# Tuning a minibinder against a DUF192 domain

How can a small helical protein grip a surface where aromatic rings and prolines lie among acidic and basic side chains? It has to cover the nonpolar patches while leaving nearby charges with either a partner or access to water. That is the problem posed by this site on a DUF192 domain-containing protein from Rhodobacterales. Every structure here, and every gain, loss or neutral result, is a computational estimate rather than a measurement.

Target sequence: MIFWRMSPSRSLNIAIFLGFALLSAGGAGAATTCAMDRAVFFGKDGAVSFDVEIADDDAERAQGLMFRKKLPAHHGMLFIYDTPREVAFWMRNTLIPLDLIFLDEHGVVRHIHQNARPLDETPIPGAVAQDPDPERLMVLEISGGDAERLGIQPGQSMAHPRLDQTKAARPCN

Starting 72-residue binder: MSEELRRRAREWVKQLKAAGFLPRWPDIKEMRAEAERAEEALLASIEDEEQREQARELFEFKEAVIEELSSQ

Folding the sequences together gives this model.
Amino acid sequence: MIFWRMSPSRSLNIAIFLGFALLSAGGAGAATTCAMDRAVFFGKDGAVSFDVEIADDDAERAQGLMFRKKLPAHHGMLFIYDTPREVAFWMRNTLIPLDLIFLDEHGVVRHIHQNARPLDETPIPGAVAQDPDPERLMVLEISGGDAERLGIQPGQSMAHPRLDQTKAARPCN
Amino acid sequence: MSEELRRRAREWVKQLKAAGFLPRWPDIKEMRAEAERAEEALLASIEDEEQREQARELFEFKEAVIEELSSQ
């Protein structure tokens, strides 16, 4: 795995043939399109999407968004673990306020920590004390305040290709 | 490892327990192996010396947390 490498593309073959998919007249507007770099949340007021960076190994998860001076709206970092586990986060070396969205193995929002303070080393647990199912598979970090502003709430489902599609509350198709 | 760092690690663990959150960590050996891999890879990728030093302090803190958990 190449960590934090922005390698320029060296592809010599630029075949820009867009196969225009024939538009279906069948009215299939509910299908969820998934991509590795996109997290889509489904709530009562419609879908909200984020462009995401993936943190799925020990080094990427340890760094997180440390030292970032800004994070654009509708952008985030999706932390992915191999198996569901209890997690705790913190804001050490993190210069911007964040909302932390804790997701179970079905992609369901189980807990949200809003407006985590820059540089605050106080632990942020991924579950409230009485949660009978405290394990998390994924955590989405976004700009502080954006979960509330965009209507992300506990109980909503996220679609993403890294969820086990047989268990996802909102499969990618 | 400084005594201040150990004190901060003890407080960190205490705050998790006081919040009623009791994580099921991998065993201590696995926690150390994960931390060592993350440290090696992350320090190799960071070019800014101040950021590298702050990353070293992160891993020193993770070791202090592992020590505290080991002592319980």

In the starting model, binder helix 1 and the following loop cover the target's W90, P123 and E86–A88 stretch. Helix 2 meets target D58 and Q63, while helix 3 reaches F67, W90 and R92. This design is the first lead, and each mutant is built on and compared with the current lead.

## E34Q + R37A + L42K

E34Q + R37A + L42K is predicted to bind worse, and the starting design stays. In the lead, binder E34 lies against the like-charged target D58, R37 forms a salt bridge with that aspartate, and L42 packs against target Q63. Glutamine should ease the repulsion, but alanine cannot keep the bridge and lysine puts charge at a packing position. No reliable pose emerges to separate these effects.

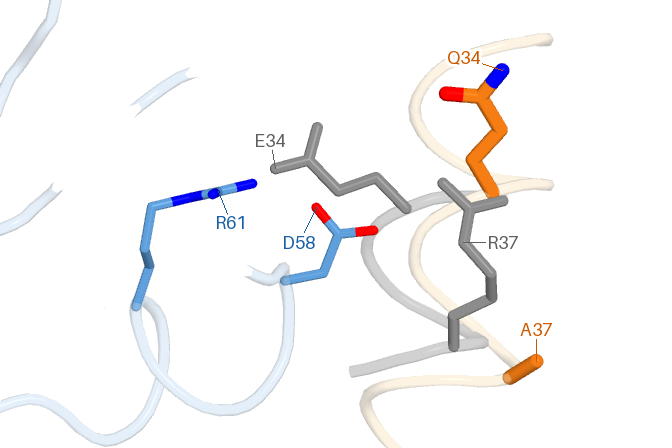
E34Q + R37A laid onto the earlier pose near target D58 and R61, with old side chains gray, new ones orange and target residues blue. Here and below, any dashes link polar atoms that lie close in one sampled model; only those that persist from model to model count as bonds in the text.

## Q54M + L58H

Q54M + L58H ranks better and becomes the current lead. Both mutations lie on helix 3. Binder M54 keeps the glutamine's contact with target F67 and adds packing and a backbone hydrogen bond to N93. Binder H58 touches target W90, as leucine did, and also reaches R92. Flexible methionine and a flat imidazole plausibly suit these aromatic neighbors, though either could supply the gain.

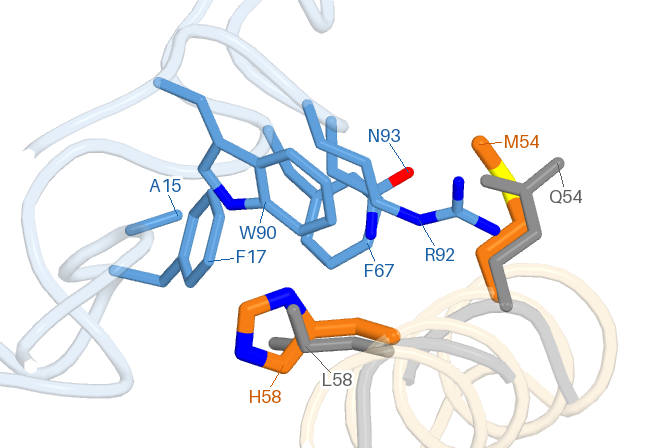
Q54M + L58H near target F67, W90, R92 and N93, with the old binder laid onto the new pose.

## M31V + E34D

With M31V + E34D, the binder is predicted to bind more weakly, so neither is kept. Position 31 on helix 2 has no stable target contact before or after. The shorter D34 loses its packing against target D58 yet remains close to that negative charge, and the pose moves. Keeping the repulsion without the contact may be a poor trade, and valine is also less suited to helices than methionine.

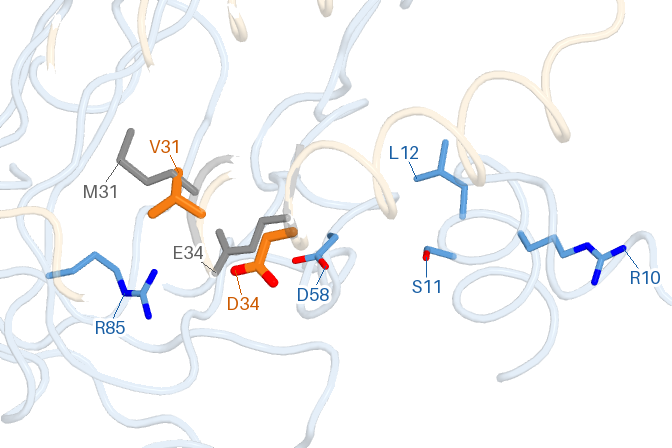
M31V + E34D, with target residues including D58 and R85.

## L16F + F21Y

L16F + F21Y ranks worse and is dropped. On helix 1, F16 extends the leucine's contact with target P123 to W4, M6, A88 and P125. In the loop, however, Y21 retains only target P125, giving up the phenylalanine's hold on E86, V87 and A88. Binder E30 gains a salt bridge with target R5, which E34 also now touches. The lost loop packing may outweigh these additions.

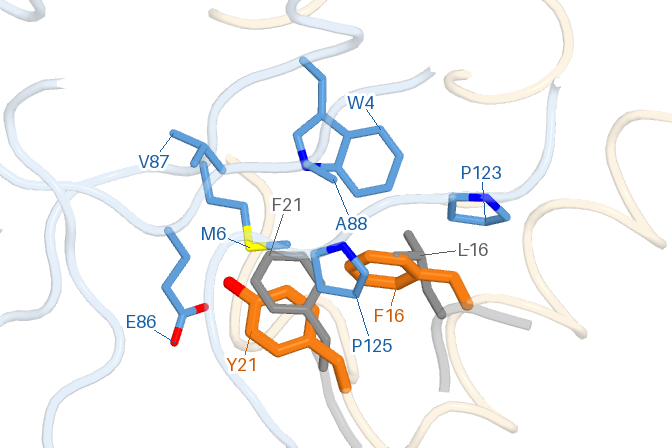
L16F + F21Y among target W4, M6, E86, V87, A88, P123 and P125.

## R8L + F21L

The pair R8L + F21L is predicted to be damaging, leaving the lead unchanged. Leucine at binder position 8 removes a positive charge near target R92, but reduces the salt bridge with E121 to a glancing touch. Binder L21 rests on target P125 and A129, away from E86–A88, and the pose shifts. Both replacements for F21 leave that stretch, suggesting that a plain phenyl ring fits it best.

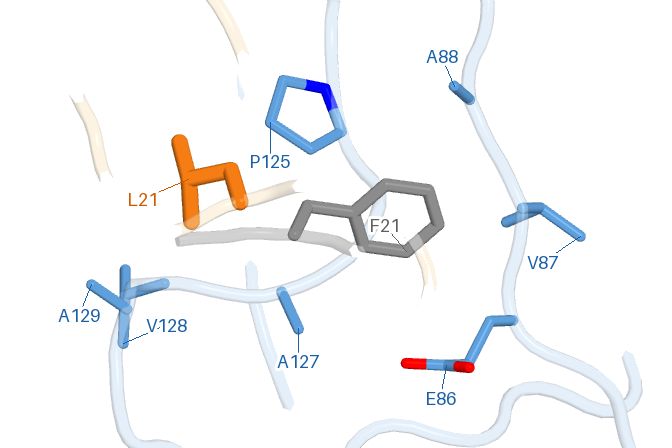
F21L beside target E86, V87, A88, P125 and A129.

## M31R + L42I

M31R + L42I is predicted to bind far worse and is discarded, with no dependable pose. In the lead, binder M31 makes no lasting target contact, while L42 packs against target Q63. Arginine might disturb the binder's own packing, or branching near the backbone might spoil the fit at position 42. The contacts cannot settle it.

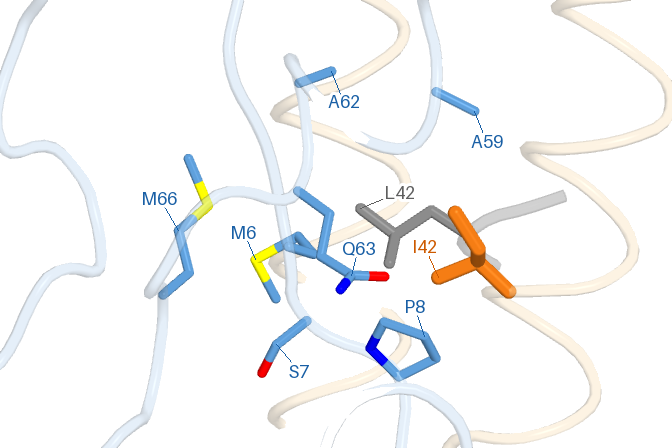
L42I with target residues including A59, A62, Q63 and M66.

## R37H + Q51I

R37H + Q51I ranks far below the current lead, which stands. Binder R37 had paired with target D58, and Q51 on helix 3 had rested against target F67. Histidine is shorter than arginine and mostly uncharged, so a lost salt bridge is a reasonable suspect. The mutant's placement is too uncertain to confirm this or to clear the isoleucine.

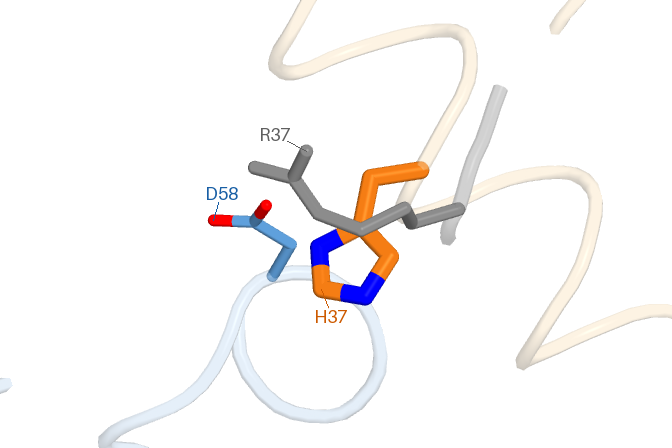
R37H beside target D58.

## W25E + E34Y

W25E + E34Y is predicted to be severely damaging and is not retained. In the lead, binder W25 only brushes target M6 and P8, while E34 lies against D58. Tyrosine removes the like-charge pairing but needs much more room, and glutamate swaps a large ring for a charge. Without a trustworthy pose, the cause stays open.

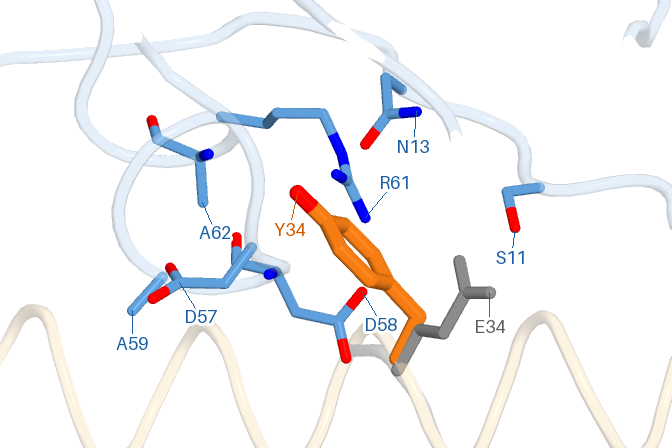
W25E + E34Y is represented by its E34Y mutation, laid onto the earlier pose near target D57, D58, R61 and A62.

## W25P + D27Q

W25P + D27Q is predicted to bind more tightly, and both mutations carry forward. Binder P25 gives up the tryptophan's faint contacts, while Q27 grazes target M6 where aspartate had no stable partner. Elsewhere, binder A19 takes over from F21 against target P125, and H58 gains a hydrogen bond to target W90. Proline often suits the start of a helix, so the benefit may come indirectly from setting the position of helix 2.

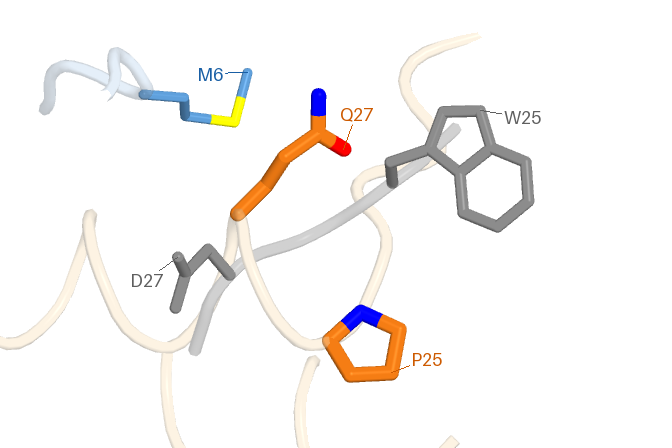
W25P + D27Q near target M6, with the old binder laid onto the new pose.

## L22R + E30D + Q51M

The triple mutant L22R + E30D + Q51M ranks better and takes over as the current lead. In the binder's loop, R22 forms a backbone hydrogen bond with target E86, which leucine hardly reached. Binder D30 loses a slight contact with target R5, and M51 stays against F67.

Binder Q27 now hydrogen-bonds to the target's E86 backbone, and E34 forms a salt bridge with R85, while the hydrogen bonds from M54 and H58 disappear. Firmer attachment around target R85 and E86 may explain the gain.

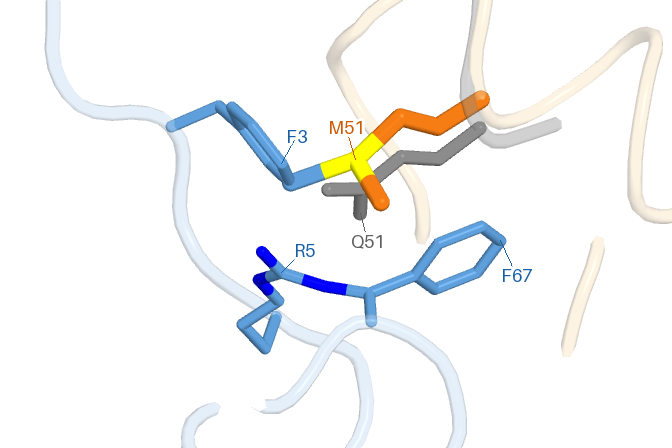
Q51M with target F3, R5 and F67.

## I46F + A55L

I46F + A55L is predicted to be advantageous, so both join the lead. Neither original side chain had a stable target contact. Now F46, in the loop after helix 2, packs against target Q63 and F67, and L55 reaches F67 from helix 3. The larger hydrophobic groups probably shield more of this target ring from water.

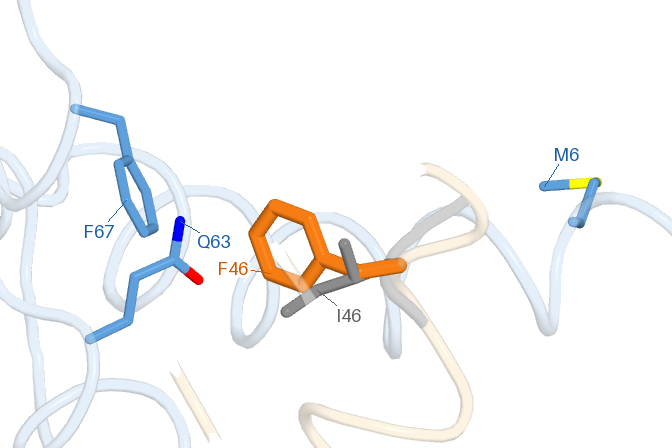
I46F near target M6, Q63 and F67.

## D30E + S45K

D30E + S45K is predicted to be tolerated, ranking about level with the current lead, which is kept. Neither acid at binder position 30 holds a target contact here. At the end of helix 2, K45 hydrogen-bonds to target Q63, which serine did not engage. Meanwhile binder Q27 loses its bond to target E86 and F46 leaves F67, so gains and losses may cancel.

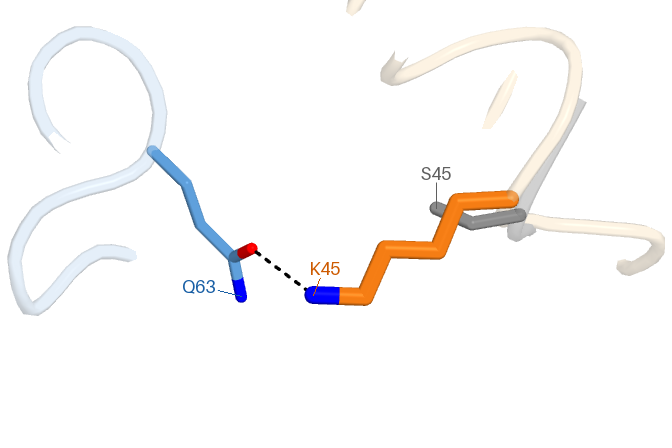
S45K beside target Q63.

## W12R + D30E

W12R + D30E is predicted to bind much more weakly and is set aside. Binder W12 had packed against target W90 and P123 and hydrogen-bonded to the E121 backbone. In a different pose, R12 forms a salt bridge with target D120, touches E121 and T122, and hydrogen-bonds to T122. Position 30 still has no partner. Since D30E also appeared in a neutral mutant, the missing tryptophan is the likelier cause: new polar contacts seem unable to replace its broad ring.

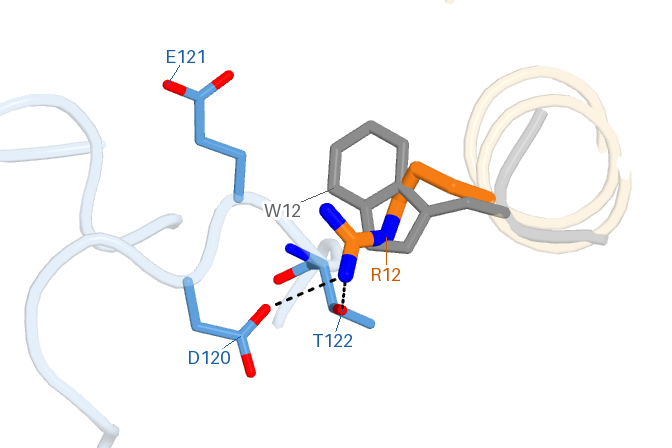
W12R near target D120, E121 and T122, with the old binder laid onto the new pose.

## A19F + R37Y

A19F + R37Y ranks far worse, and the lead holds. Binder A19, on helix 1, had sat against target P125 with a backbone-to-backbone hydrogen bond to A129. Phenylalanine could crowd that close approach, while tyrosine lacks the charge that paired R37 with target D58. Both explanations are tentative because the mutant has no well-defined pose.

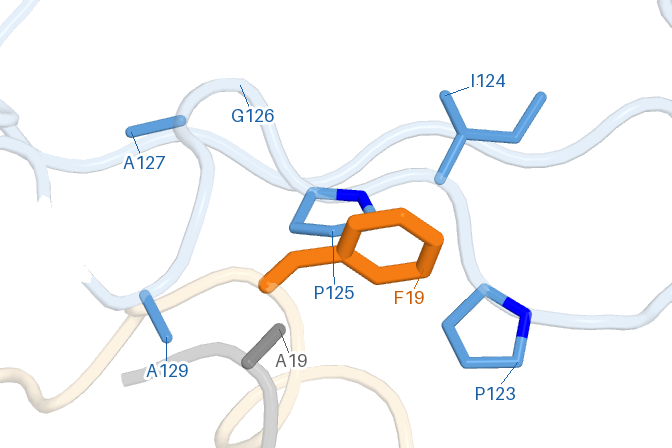
A19F laid onto the earlier pose, near target P123, P125, A127 and A129.

## E39R + A41Q + F61L

Together, E39R + A41Q + F61L are predicted to be highly damaging, and none is adopted. On the lead's helix 2, E39 has no stable target partner and A41 just grazes target A59. On helix 3, F61 packs against target W90. Charge reversal, added bulk or the loss of ring-to-ring packing could each hurt, and the unresolved pose cannot distinguish them.

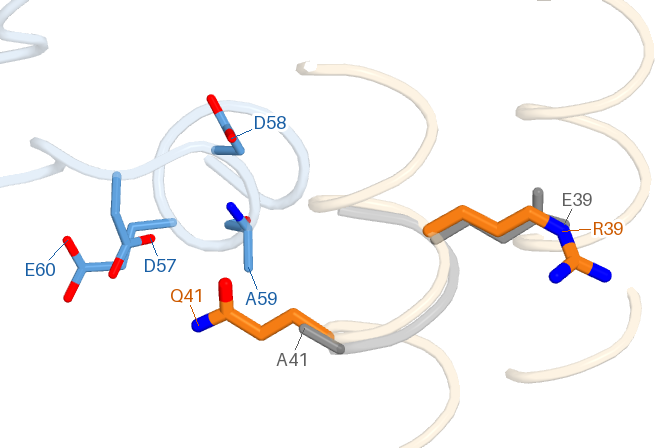
E39R + A41Q laid onto the earlier pose near target D57, D58, A59 and E60.

## A19E + F46I

A19E + F46I is predicted to bind about as well as the current lead and does not replace it. Binder E19 preserves the alanine's contacts with target P125 and A129, so this position can accept a longer, flexible side chain. Binder I46 leaves target F67 and only skims Q63. Unless glutamate compensates, F46 may matter less than its contacts suggest, hinting that L55 contributed to their joint gain.

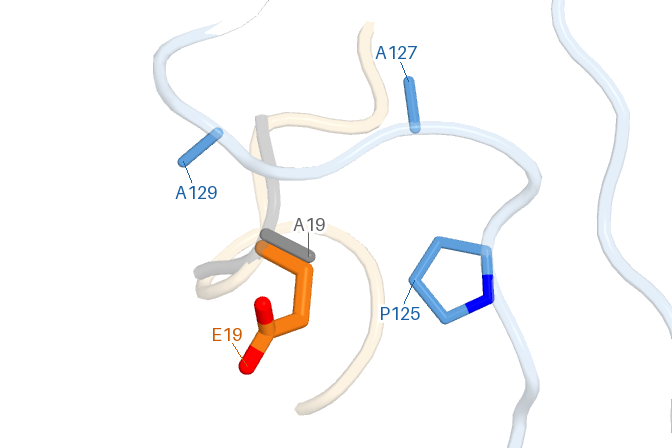
A19E beside target P125, A127 and A129.

## S45K + M51Q

S45K + M51Q is predicted to bind better and becomes the current lead. Binder K45 again adds a hydrogen bond to target Q63, while the restored Q51 packs against F67 as methionine did. Binder E34 loses its salt bridge with target R85. Unlike in the D30E pairing, the Q27 bond and F46 packing survive, which may let the lysine pay off, though glutamine could also contribute.

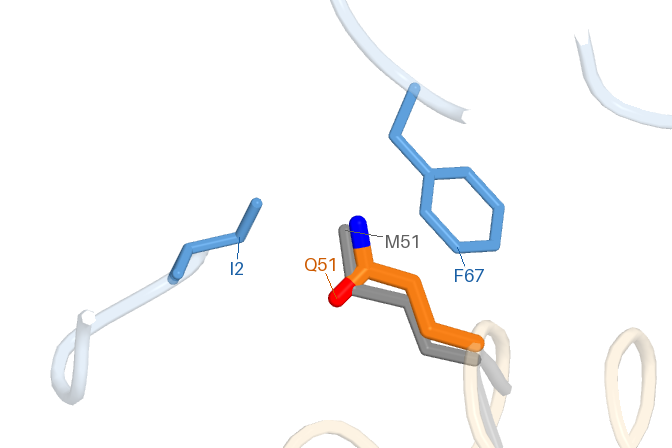
M51Q with target I2 and F67.

## R8D + A38Q

R8D + A38Q ranks far worse and is rejected, yielding no credible pose. Aspartate at binder position 8 could suit target R92, but it would repel E121, the arginine's former salt-bridge partner. Binder A38 had packed against target D58, where glutamine may be too large. Either mutation could account for the loss.

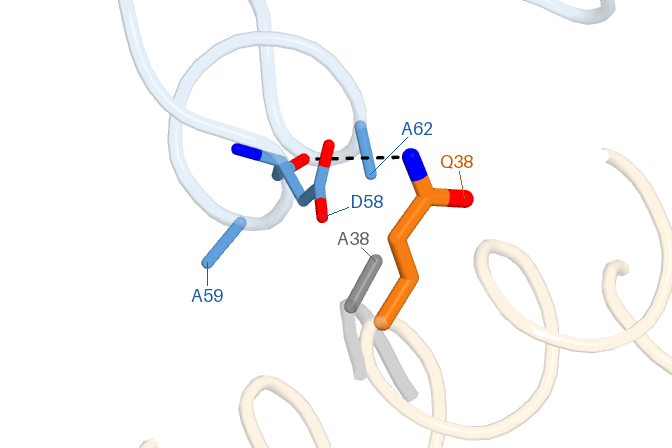
A38Q near target D58, A59 and A62.

## The resulting design

The best design overall is the lead produced by S45K + M51Q. It ranks far better than the start and has a confidently predicted interface. It carries L22R + W25P + D27Q + E30D + S45K + I46F + Q54M + A55L + L58H, with position 51 back to glutamine.

Final sequence: MSEELRRRAREWVKQLKAAGFRPRPPQIKDMRAEAERAEEALLAKFEDEEQREMLREHFEFKEAVIEELSSQ

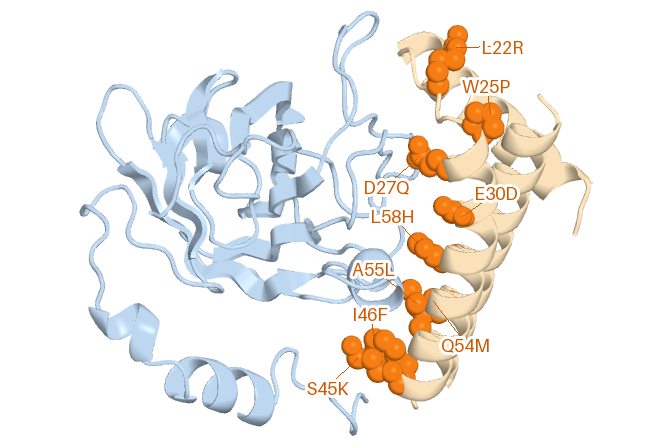
The final complex, with the target pale blue, the binder pale orange and side chains that differ from the start shown as orange spheres.

## What this target wants

Because mutations came in groups, single-position preferences remain inferences. The predictions favor a nonpolar core: binder W12 against target W90 and P123, L16 against A88, P123 and P125, and F21 along E86–A88. Binder H58 and F61 add rings beside target W90. Around target F67, they favor hydrophobic M54 and L55, with Q51 sufficient and F46 possibly dispensable.

At the edges, the models favor long polar side chains. Binder R37 pairs with target D58, R8 with E121, E57 with R92 and R24 with E135. Binder K45 hydrogen-bonds to target Q63, beside the packing of L42, and R22 and Q27 hold target E86.

The predictions argue against replacing binder W12, F21, L42 or F61, removing the positive charge at 8 or 37, and adding bulk at 38 or 41. They also caution against changing binder E34 merely because it lies near target D58, since every mutant that alters it ranks worse.